# A helical minibinder against a Hyphomicrobiales DUF982 protein

The binder covered a largely helical face of a DUF982 domain-containing protein from Hyphomicrobiales. This surface combined a hydrophobic patch with a charged, arginine-rich rim and the target's nearby N-terminal segment.

Target sequence: MSSKVSGIFHRPVVVQPGRIDRDRVVVSAADAARVLAREWRGDSAKRQRAIAACLDVVSGRKPPRHARSAFIDAARDARILIE

Starting binder, 84 residues: MSEEEEELEELFEMAKERIRELADAVLEALPSLKKLIEEYVDDPEVKRELLKGVQEVKDEFIVLVIEFFEKINEILEEAEEEEQ

Computed backbone of the complex, before any changes:
């Protein structure tokens, strides 16, 4: 019930953005934005949409699931999603 | 929640909206800059490096804004926890 804790995902997302033996566990919209900006290889429309969704969530305009869904779409498109 | 805590939260929400508006204005200028680079820079290598640089600056600016909001949200969460 903490309305002030924004950006936390209800379930983490696991990606492998760089090295094959290093997983990145992403637990929040802020965490996702850092991964998208600093650990991503290349760029795509889905990456840009995910970064924008993270900003919407952290600034309070959207619920955390908005960024989680967009992040998963970007990670799947980049073939780094681990499920 | 006390009346003072409600006023503080309202102040922070107003500040967050103003800062988001500022961030949006900065971000809104970047497509125009990219268009100018694409139209006026002839050297393909220079054009590519400038567009890459604009994208890199954009990404880091968004992270900076997000980290600022993350800090605001942490401050509000800490204030709520201190009531217990």
């Amino acid at each position: 019930m903490s309305s002030k804790v924004s950006g936390i995902f209800h379930r983490p997302v696991v990606v492998q953005p760089g090295r094959i033996d290093r997983d990145r566990v992403v637990v929040s919209a802020a965490d996702a934005a850092r991964v998208l900006a600093r650990e991503w290889r290349g760029d795509s429309a889905k990456r840009q949409r995910a970064i924008a969704a993270c900003l919407d969530v952290v600034s309070g305009r959207k619920p955390p699931r908005h960024a989680r869904s967009a992040f998963i779409d970007a990670a799947r498109d980049a073939r780094i999603l681990i499920e | 929640m006390s009346e003072e805590e409600e006023e503080l939260e309202e102040l922070f929400e107003m500040a967050k909206e103003r800062i988001r508006e500022l961030a949006d204005a900065v971000l809104e200028a970047l497509p125009s800059l990219k268009k100018l680079i694409e139209e006026y820079v002839d050297d393909p290598e220079v054009k590519r490096e400038l567009l890459k640089g604009v994208q890199e600056v954009k990404d880091e600016f968004i992270v900076l804004v997000i980290e600022f909001f993350e800090k605001i949200n942490e401050i509000l969460e800490e204030a709520e926890e201190e009531e217990q």

All structures and outcomes were computed, with each verdict resting on a predicted interface and none on an experiment. Each variant was built on and compared with the template, the best design up to that point. Edited residues always belong to the binder.

## The rim and the hydrophobic patch

The first variant was R20Y/I62F/E67S. Arg20, in helix 1, lay against target Leu55, Ser59 and Arg61, with a salt bridge to Asp56 and a hydrogen bond to Ser59. In helix 2, Ile62 touched target Ile51, and Glu67 paired with target Arg34 and Arg38. The result was a large predicted loss. Tyr20 hydrogen-bonded to Asp56 and Phe62 added contact with Leu55, but Ser67 scarcely reached Arg34, and binder Asp24 lost its pairing with Arg61. The missing salt bridges probably outweighed the extra packing.

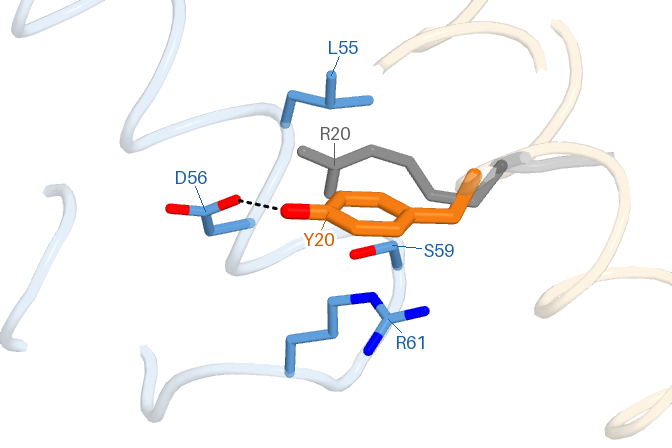
R20Y beside target Leu55, Asp56, Ser59 and Arg61, with the old side chain gray, the new one orange and target residues blue. Dashes in these pictures mark polar contacts in a single prediction; the text counts only contacts that most of the models share.

R20Y/E80M combined the same Arg20 edit with replacement of Glu80, which only grazed target Met1. It was a poorer predicted binder. Met80 made no stable contact, and Tyr20 again came without the Asp56 and Asp24–Arg61 salt bridges, suggesting that a neutral ring suited this charged site less well.

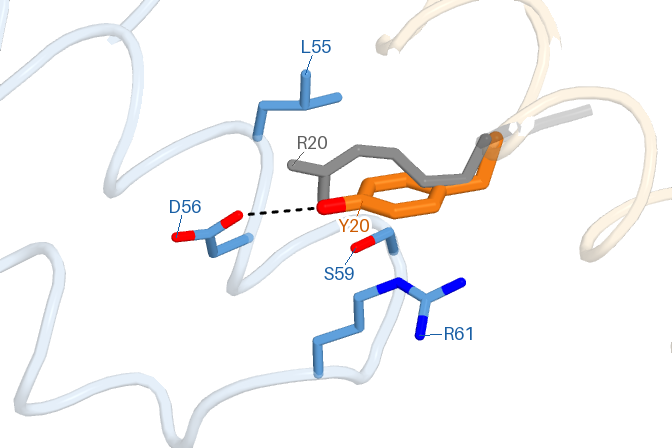
R20Y with target Leu55, Asp56, Ser59 and Arg61.

M1W/D59Y changed the binder's first residue, which had no steady contact, and Asp59 in helix 2, which formed a salt bridge with target Arg47. This gave a predicted gain and became the template. Trp1 remained unengaged, whereas Tyr59 settled against target Ala37, Asp43, Arg47, Gln48 and Ile51 and hydrogen-bonded to Asp43. Binder Gln55 also bonded to Asp43, and binder Glu80 paired with target Lys4. Tyrosine's broad ring and polar tip offered the likeliest explanation.

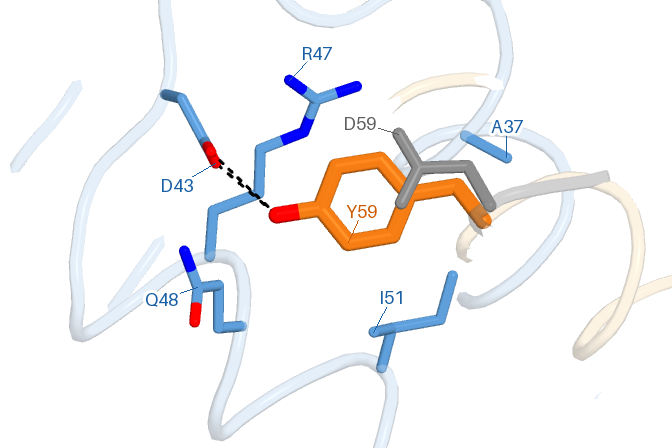
D59Y among target Ala37, Asp43, Arg47, Gln48 and Ile51.

R20Y/V65A altered Arg20 and Val65, both in contact with target Leu55. The variant was a much poorer predicted binder. Ala65 hardly reached Leu55, binder Ile62 lost contact with it, and binder Glu17 and Asp24 both parted from target Arg61. Thinner hydrophobic cover may have compounded the loss of Arg20's salt bridge.

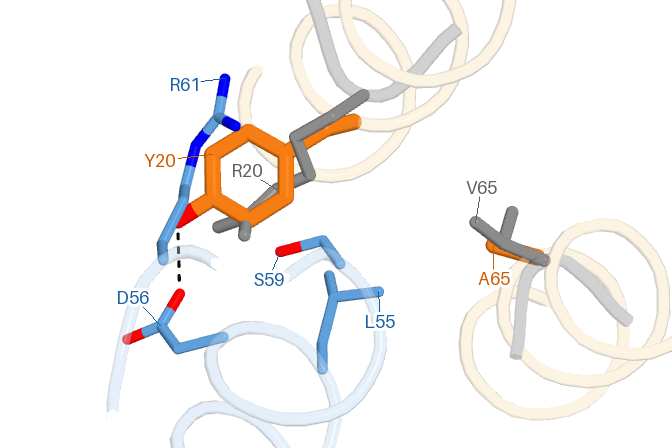
R20Y and V65A near target Leu55, Asp56, Ser59 and Arg61.

In E17K/Q55T/F69L, the outgoing Glu17 had paired with target Arg61, Gln55 had bonded to target Asp43, and Phe69 had rested on target Val58 and Ser59. A predicted gain followed, and all three edits were carried forward. Leu69 kept phenylalanine's partners, Lys17 had no stable contact, and Thr55 only brushed Asp43. These reduced contacts did not explain the improvement.

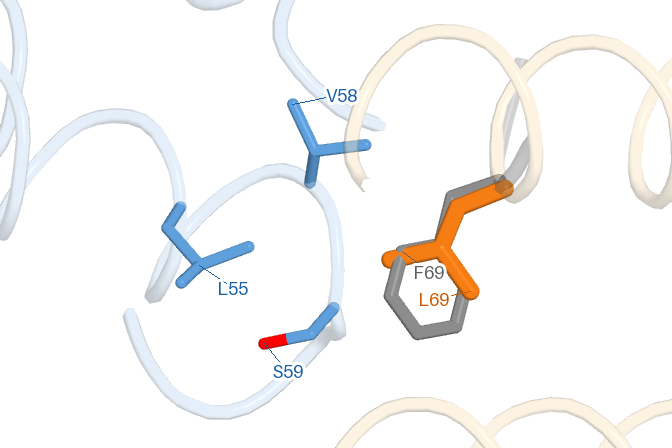
F69L beside target Leu55, Val58 and Ser59.

## Along the second helix and its flanks

V63M/E70W/N73Y enlarged three side chains. Val63 had touched target Ala33 and Arg34, Glu70 had touched target Ala30 and paired with Arg34, and Asn73 had grazed target Val58. The predicted loss was large. Met63 additionally reached Ala37, Trp70 moved to target Val5, and Tyr73 lay on target Lys4 and Val5. This added bulk apparently failed to compensate for Glu70's salt bridge and the lost hydrogen bond from binder Arg20 to target Ser59.

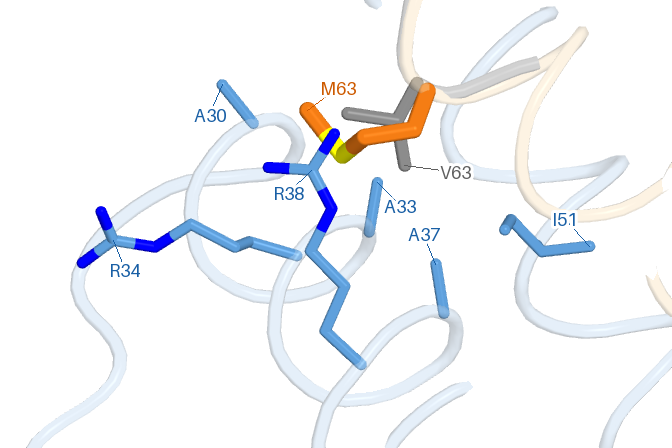
V63M with target Ala30, Ala33, Arg34, Ala37, Arg38 and Ile51.

E13N/I66L replaced Glu13, against target Lys4, and Ile66, seated among target Ala30, Cys54, Leu55 and Val58. It was a poorer predicted binder. Asn13 lost contact, while Leu66 gained Ala33 but left Ala30 and Cys54, and neighboring binder residues lost some packing. Leucine's different branching may have fitted this hollow less closely.

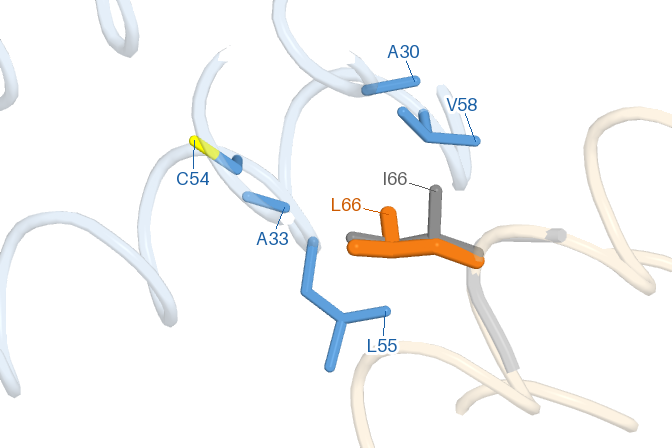
I66L among target Ala30, Ala33, Cys54, Leu55 and Val58.

R20Y/Y59D removed the arginine paired with target Asp56 and the tyrosine bonded to target Asp43. The outcome was a predicted loss. Tyr20 hydrogen-bonded to Asp56, and Asp59 paired with target Arg47 and bonded to Gln48. These polar contacts seemed insufficient to replace the ring at 59 and the salt bridges around position 20.

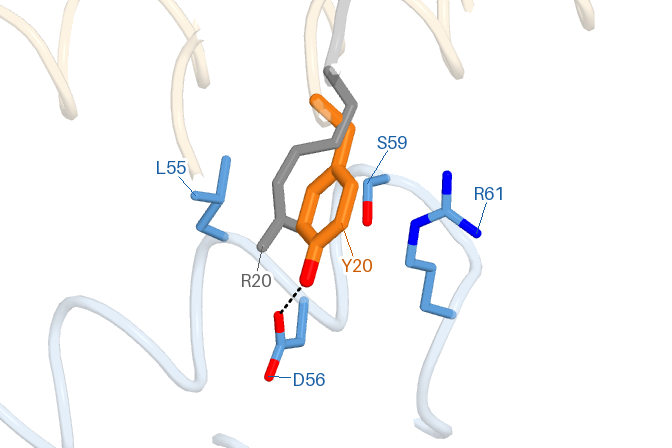
R20Y against target Leu55, Asp56, Ser59 and Arg61.

E13Q/Y59D changed Glu13, next to target Lys4, along with the broadly packed Tyr59. This too was a poorer predicted binder. Gln13 made no steady contact, Asp59 held only target Arg47, and binder Arg20 and Val65 slipped off target Leu55. A single ion pair was probably worth less here than tyrosine's coverage, although the edit at 13 may have contributed.

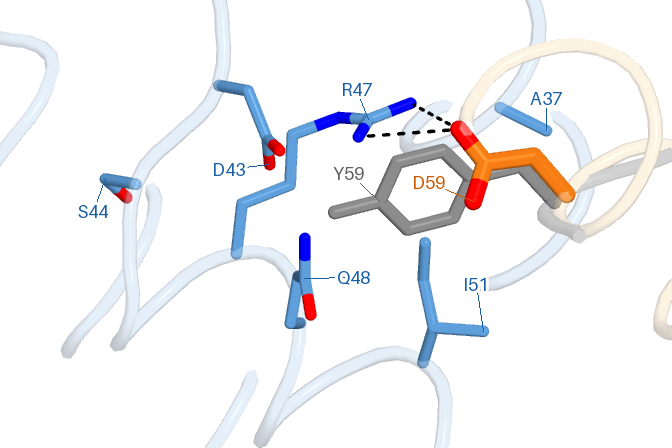
Y59D with target Ala37, Asp43, Ser44, Arg47, Gln48 and Ile51.

R20H/Y59W/V63I edited the binder's partners for target Asp56, Asp43 and Ala33/Arg34, respectively. A large predicted loss resulted. His20 hydrogen-bonded to target Asp56 and Ser59 without a salt bridge. Trp59 touched target Ala37, Arg47 and Ile51 but missed Asp43 and Gln48. Ile63 shifted toward target Ala37 and Arg38, and binder Glu67 lost its pairing with Arg34. Any of these could have mattered, and tryptophan did not reproduce tyrosine's hydrogen bond.

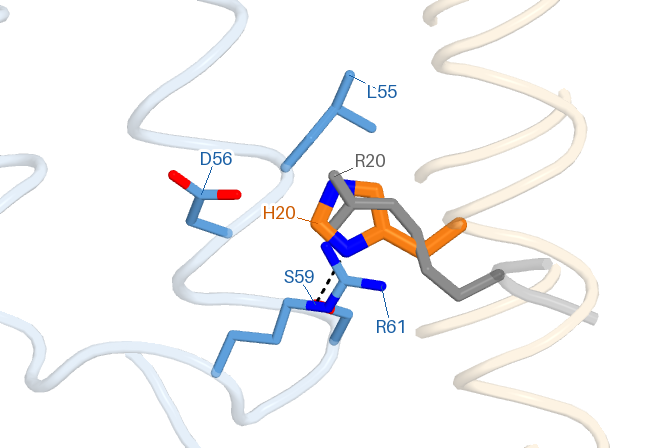
R20H beside target Leu55, Asp56, Ser59 and Arg61.

R20N/E80Q neutralized Arg20, the partner of target Asp56, and Glu80, which skimmed target Met1 and Ser2. It was a poorer predicted binder. Gln80 was unengaged and Asn20 retained only target Ser59, suggesting that arginine's reach and charge were both useful.

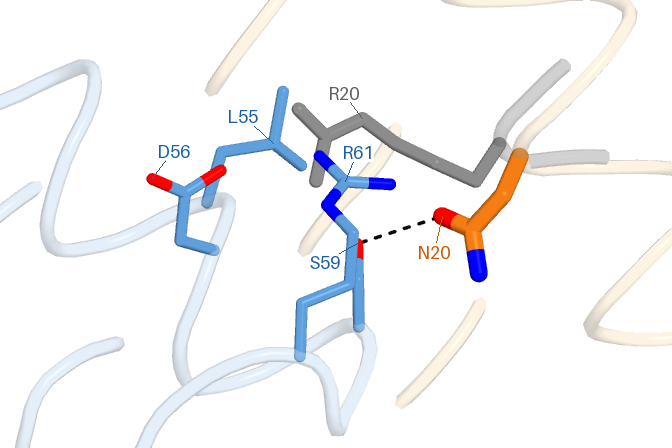
R20N with target Leu55, Asp56, Ser59 and Arg61.

R20Y/E60D/I62L changed Arg20 at target Asp56, Glu60 in its salt bridge with target Arg38, and Ile62 on target Ile51 and Leu55. The variant showed a predicted loss. Tyr20 again offered Asp56 only a hydrogen bond, Asp60 made no stable contact, and Leu62 kept only Ile51. Aspartate was probably too short to reach Arg38, adding to the weakened contacts elsewhere.

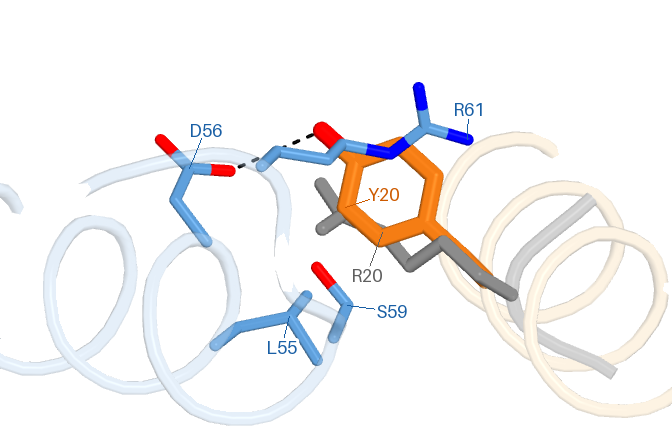
R20Y near target Leu55, Asp56, Ser59 and Arg61.

## The target's N-terminal segment and the central face

E9L/I62T/E77N replaced Glu9 and Glu77, which grazed target Met1 and Lys4 respectively, and Ile62 on target Ile51 and Leu55. It was a better predicted binder and became the template. Leu9 made no steady contact, and Thr62 preserved both hydrophobic partners. Asn77 lay against Lys4 and hydrogen-bonded to the backbone of target Val5. Binder Asn73 also gained contact with Val5, and binder Tyr59 bonded to the backbone of target Gln48. The backbone bonds plausibly helped, though no edit was tested alone.

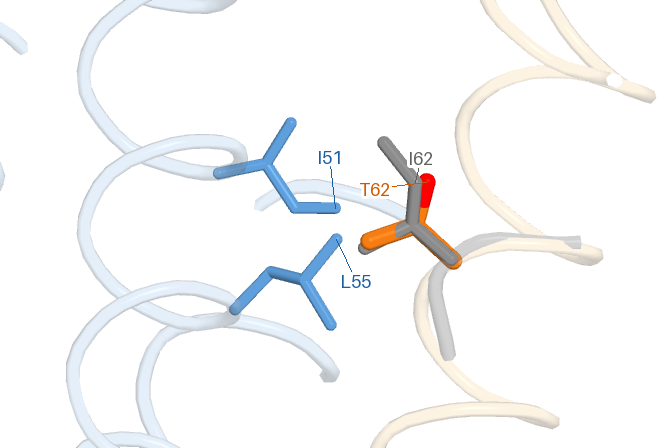
I62T beside target Ile51 and Leu55.

R20H/Y59D/N73E altered Arg20 at target Asp56, Tyr59 between target Asp43 and Ile51, and Asn73, which touched target Val5 and bonded to the Val58 backbone. This was a much poorer predicted binder. His20 bonded to target Ser59 and Arg61 but left Asp56, Asp59 engaged only target Arg47 and Gln48, and Glu73 just brushed target Ser6. Binder Asn77 also lost its backbone bond. Weakening several separate anchors likely accounted for the size of the loss.

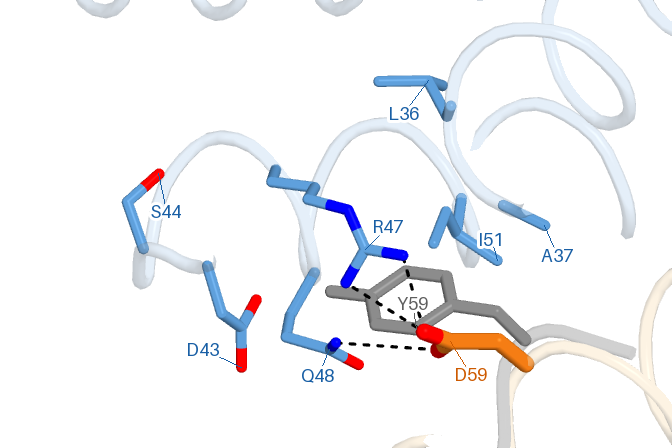
Y59D among target Leu36, Ala37, Asp43, Ser44, Arg47, Gln48 and Ile51.

T62N/I66A/N77K replaced Thr62 on target Ile51 and Leu55, Ile66 in the hydrophobic hollow, and Asn77 at target Lys4 and Val5. It brought a predicted loss. Asn62 kept only Ile51, Ala66 barely reached target Leu55 and Val58, and Lys77 disengaged. Alanine probably underfilled the hollow, while lysine may have been repelled by Lys4.

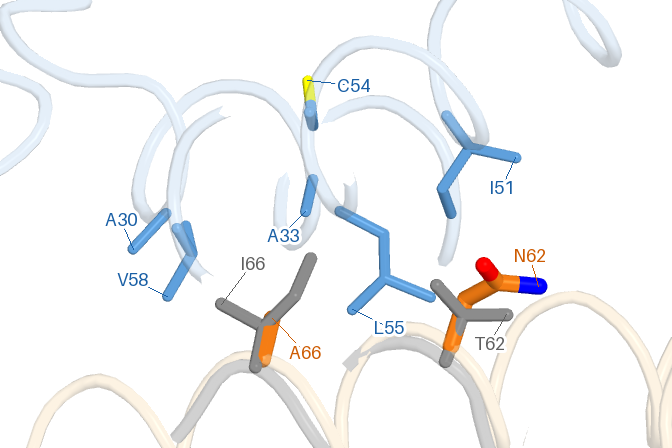
I66A and T62N with target Ala30, Ala33, Ile51, Cys54, Leu55 and Val58.

L11K/R20Y/Y59D changed Leu11, which had no steady target contact, along with the partners of target Asp56 and Asp43. It was a poorer predicted binder. Lys11 remained unengaged, Tyr20 kept packing but lost its polar bonds, and Asp59 contacted only target Arg47 and Gln48. The Asp24–Arg61 pair disappeared, as in every Tyr20 variant. The edits at 20 and 59 were the likelier causes.

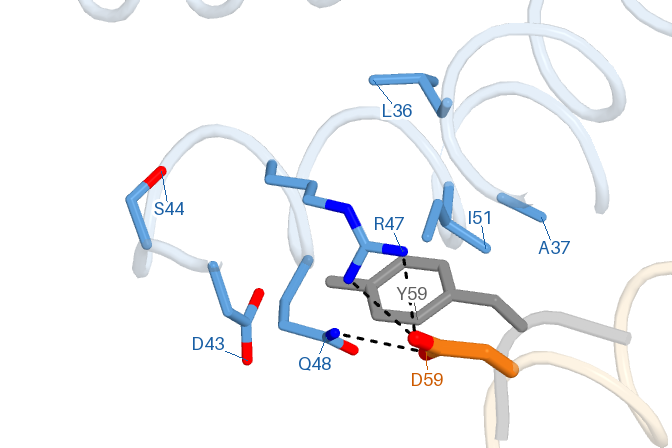
Y59D beside target Leu36, Ala37, Asp43, Ser44, Arg47, Gln48 and Ile51.

D24M/T55Q/N73E replaced Asp24, paired with target Arg61, Thr55, against target Asp43, and Asn73, bonded to the target Val58 backbone. The predicted loss was large. Gln55 still touched Asp43, but Met24 only grazed target Leu55 and Glu73 only grazed target Lys4 and Ser6. Binder Arg20, though unedited, lost its bonds to target Asp56 and Ser59. Asp24 may therefore have helped position Arg20, although the lost backbone bond at 73 could also have contributed.

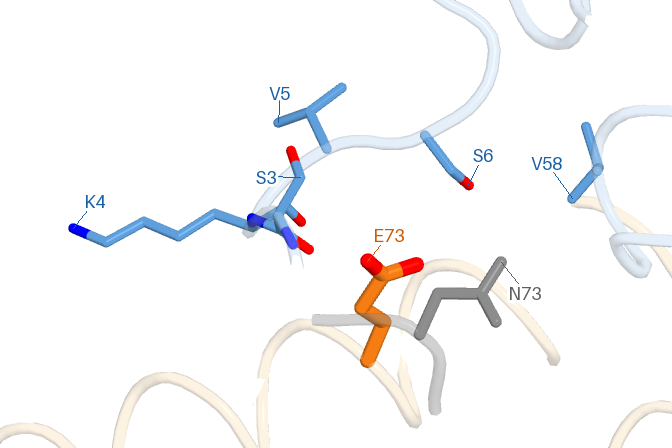
N73E near target Ser3, Lys4, Val5, Ser6 and Val58.

## What the predictions favor

The best design carried M1W/E9L/E17K/Q55T/D59Y/I62T/F69L/E77N. It was a far better predicted binder than the start, with a confidently modelled interface.

Final sequence: WSEEEEELLELFEMAKKRIRELADAVLEALPSLKKLIEEYVDDPEVKRELLKGVTEVKYEFTVLVIEFLEKINEILNEAEEEEQ

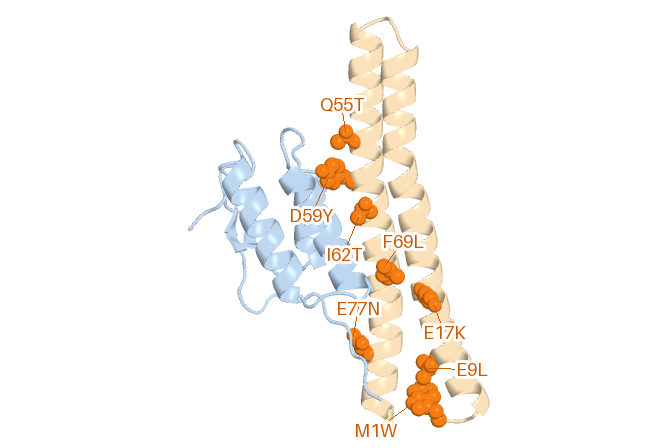
The final complex, with the target pale blue, the binder pale orange and side chains that differ from the start as orange spheres.

Because edits came in groups, the preferences at single positions remain inferences. The predictions favored tyrosine at binder position 59, packed among target Ala37, Arg47, Gln48 and Ile51 and hydrogen-bonded to Asp43. Over the hydrophobic patch they favored β-branched side chains: threonine at 62, valine at 63 and isoleucine at 66.

At the rim, the favored arrangement placed binder Arg20 against target Asp56, supported by binder Asp24 against target Arg61, with long acidic side chains at 60 and 67 facing target Arg38 and Arg34. Asparagines at 73 and 77 supplied neutral hydrogen-bonding groups for the target backbone at Val58 and Val5.

The changes to avoid, on these predictions, were replacing Arg20, putting aspartate or tryptophan at 59, trimming 65 or 66 to alanine, and placing glutamate at 73. Variants that traded the rim's salt bridges for bulkier packing also fared poorly, with Tyr59 the notable exception.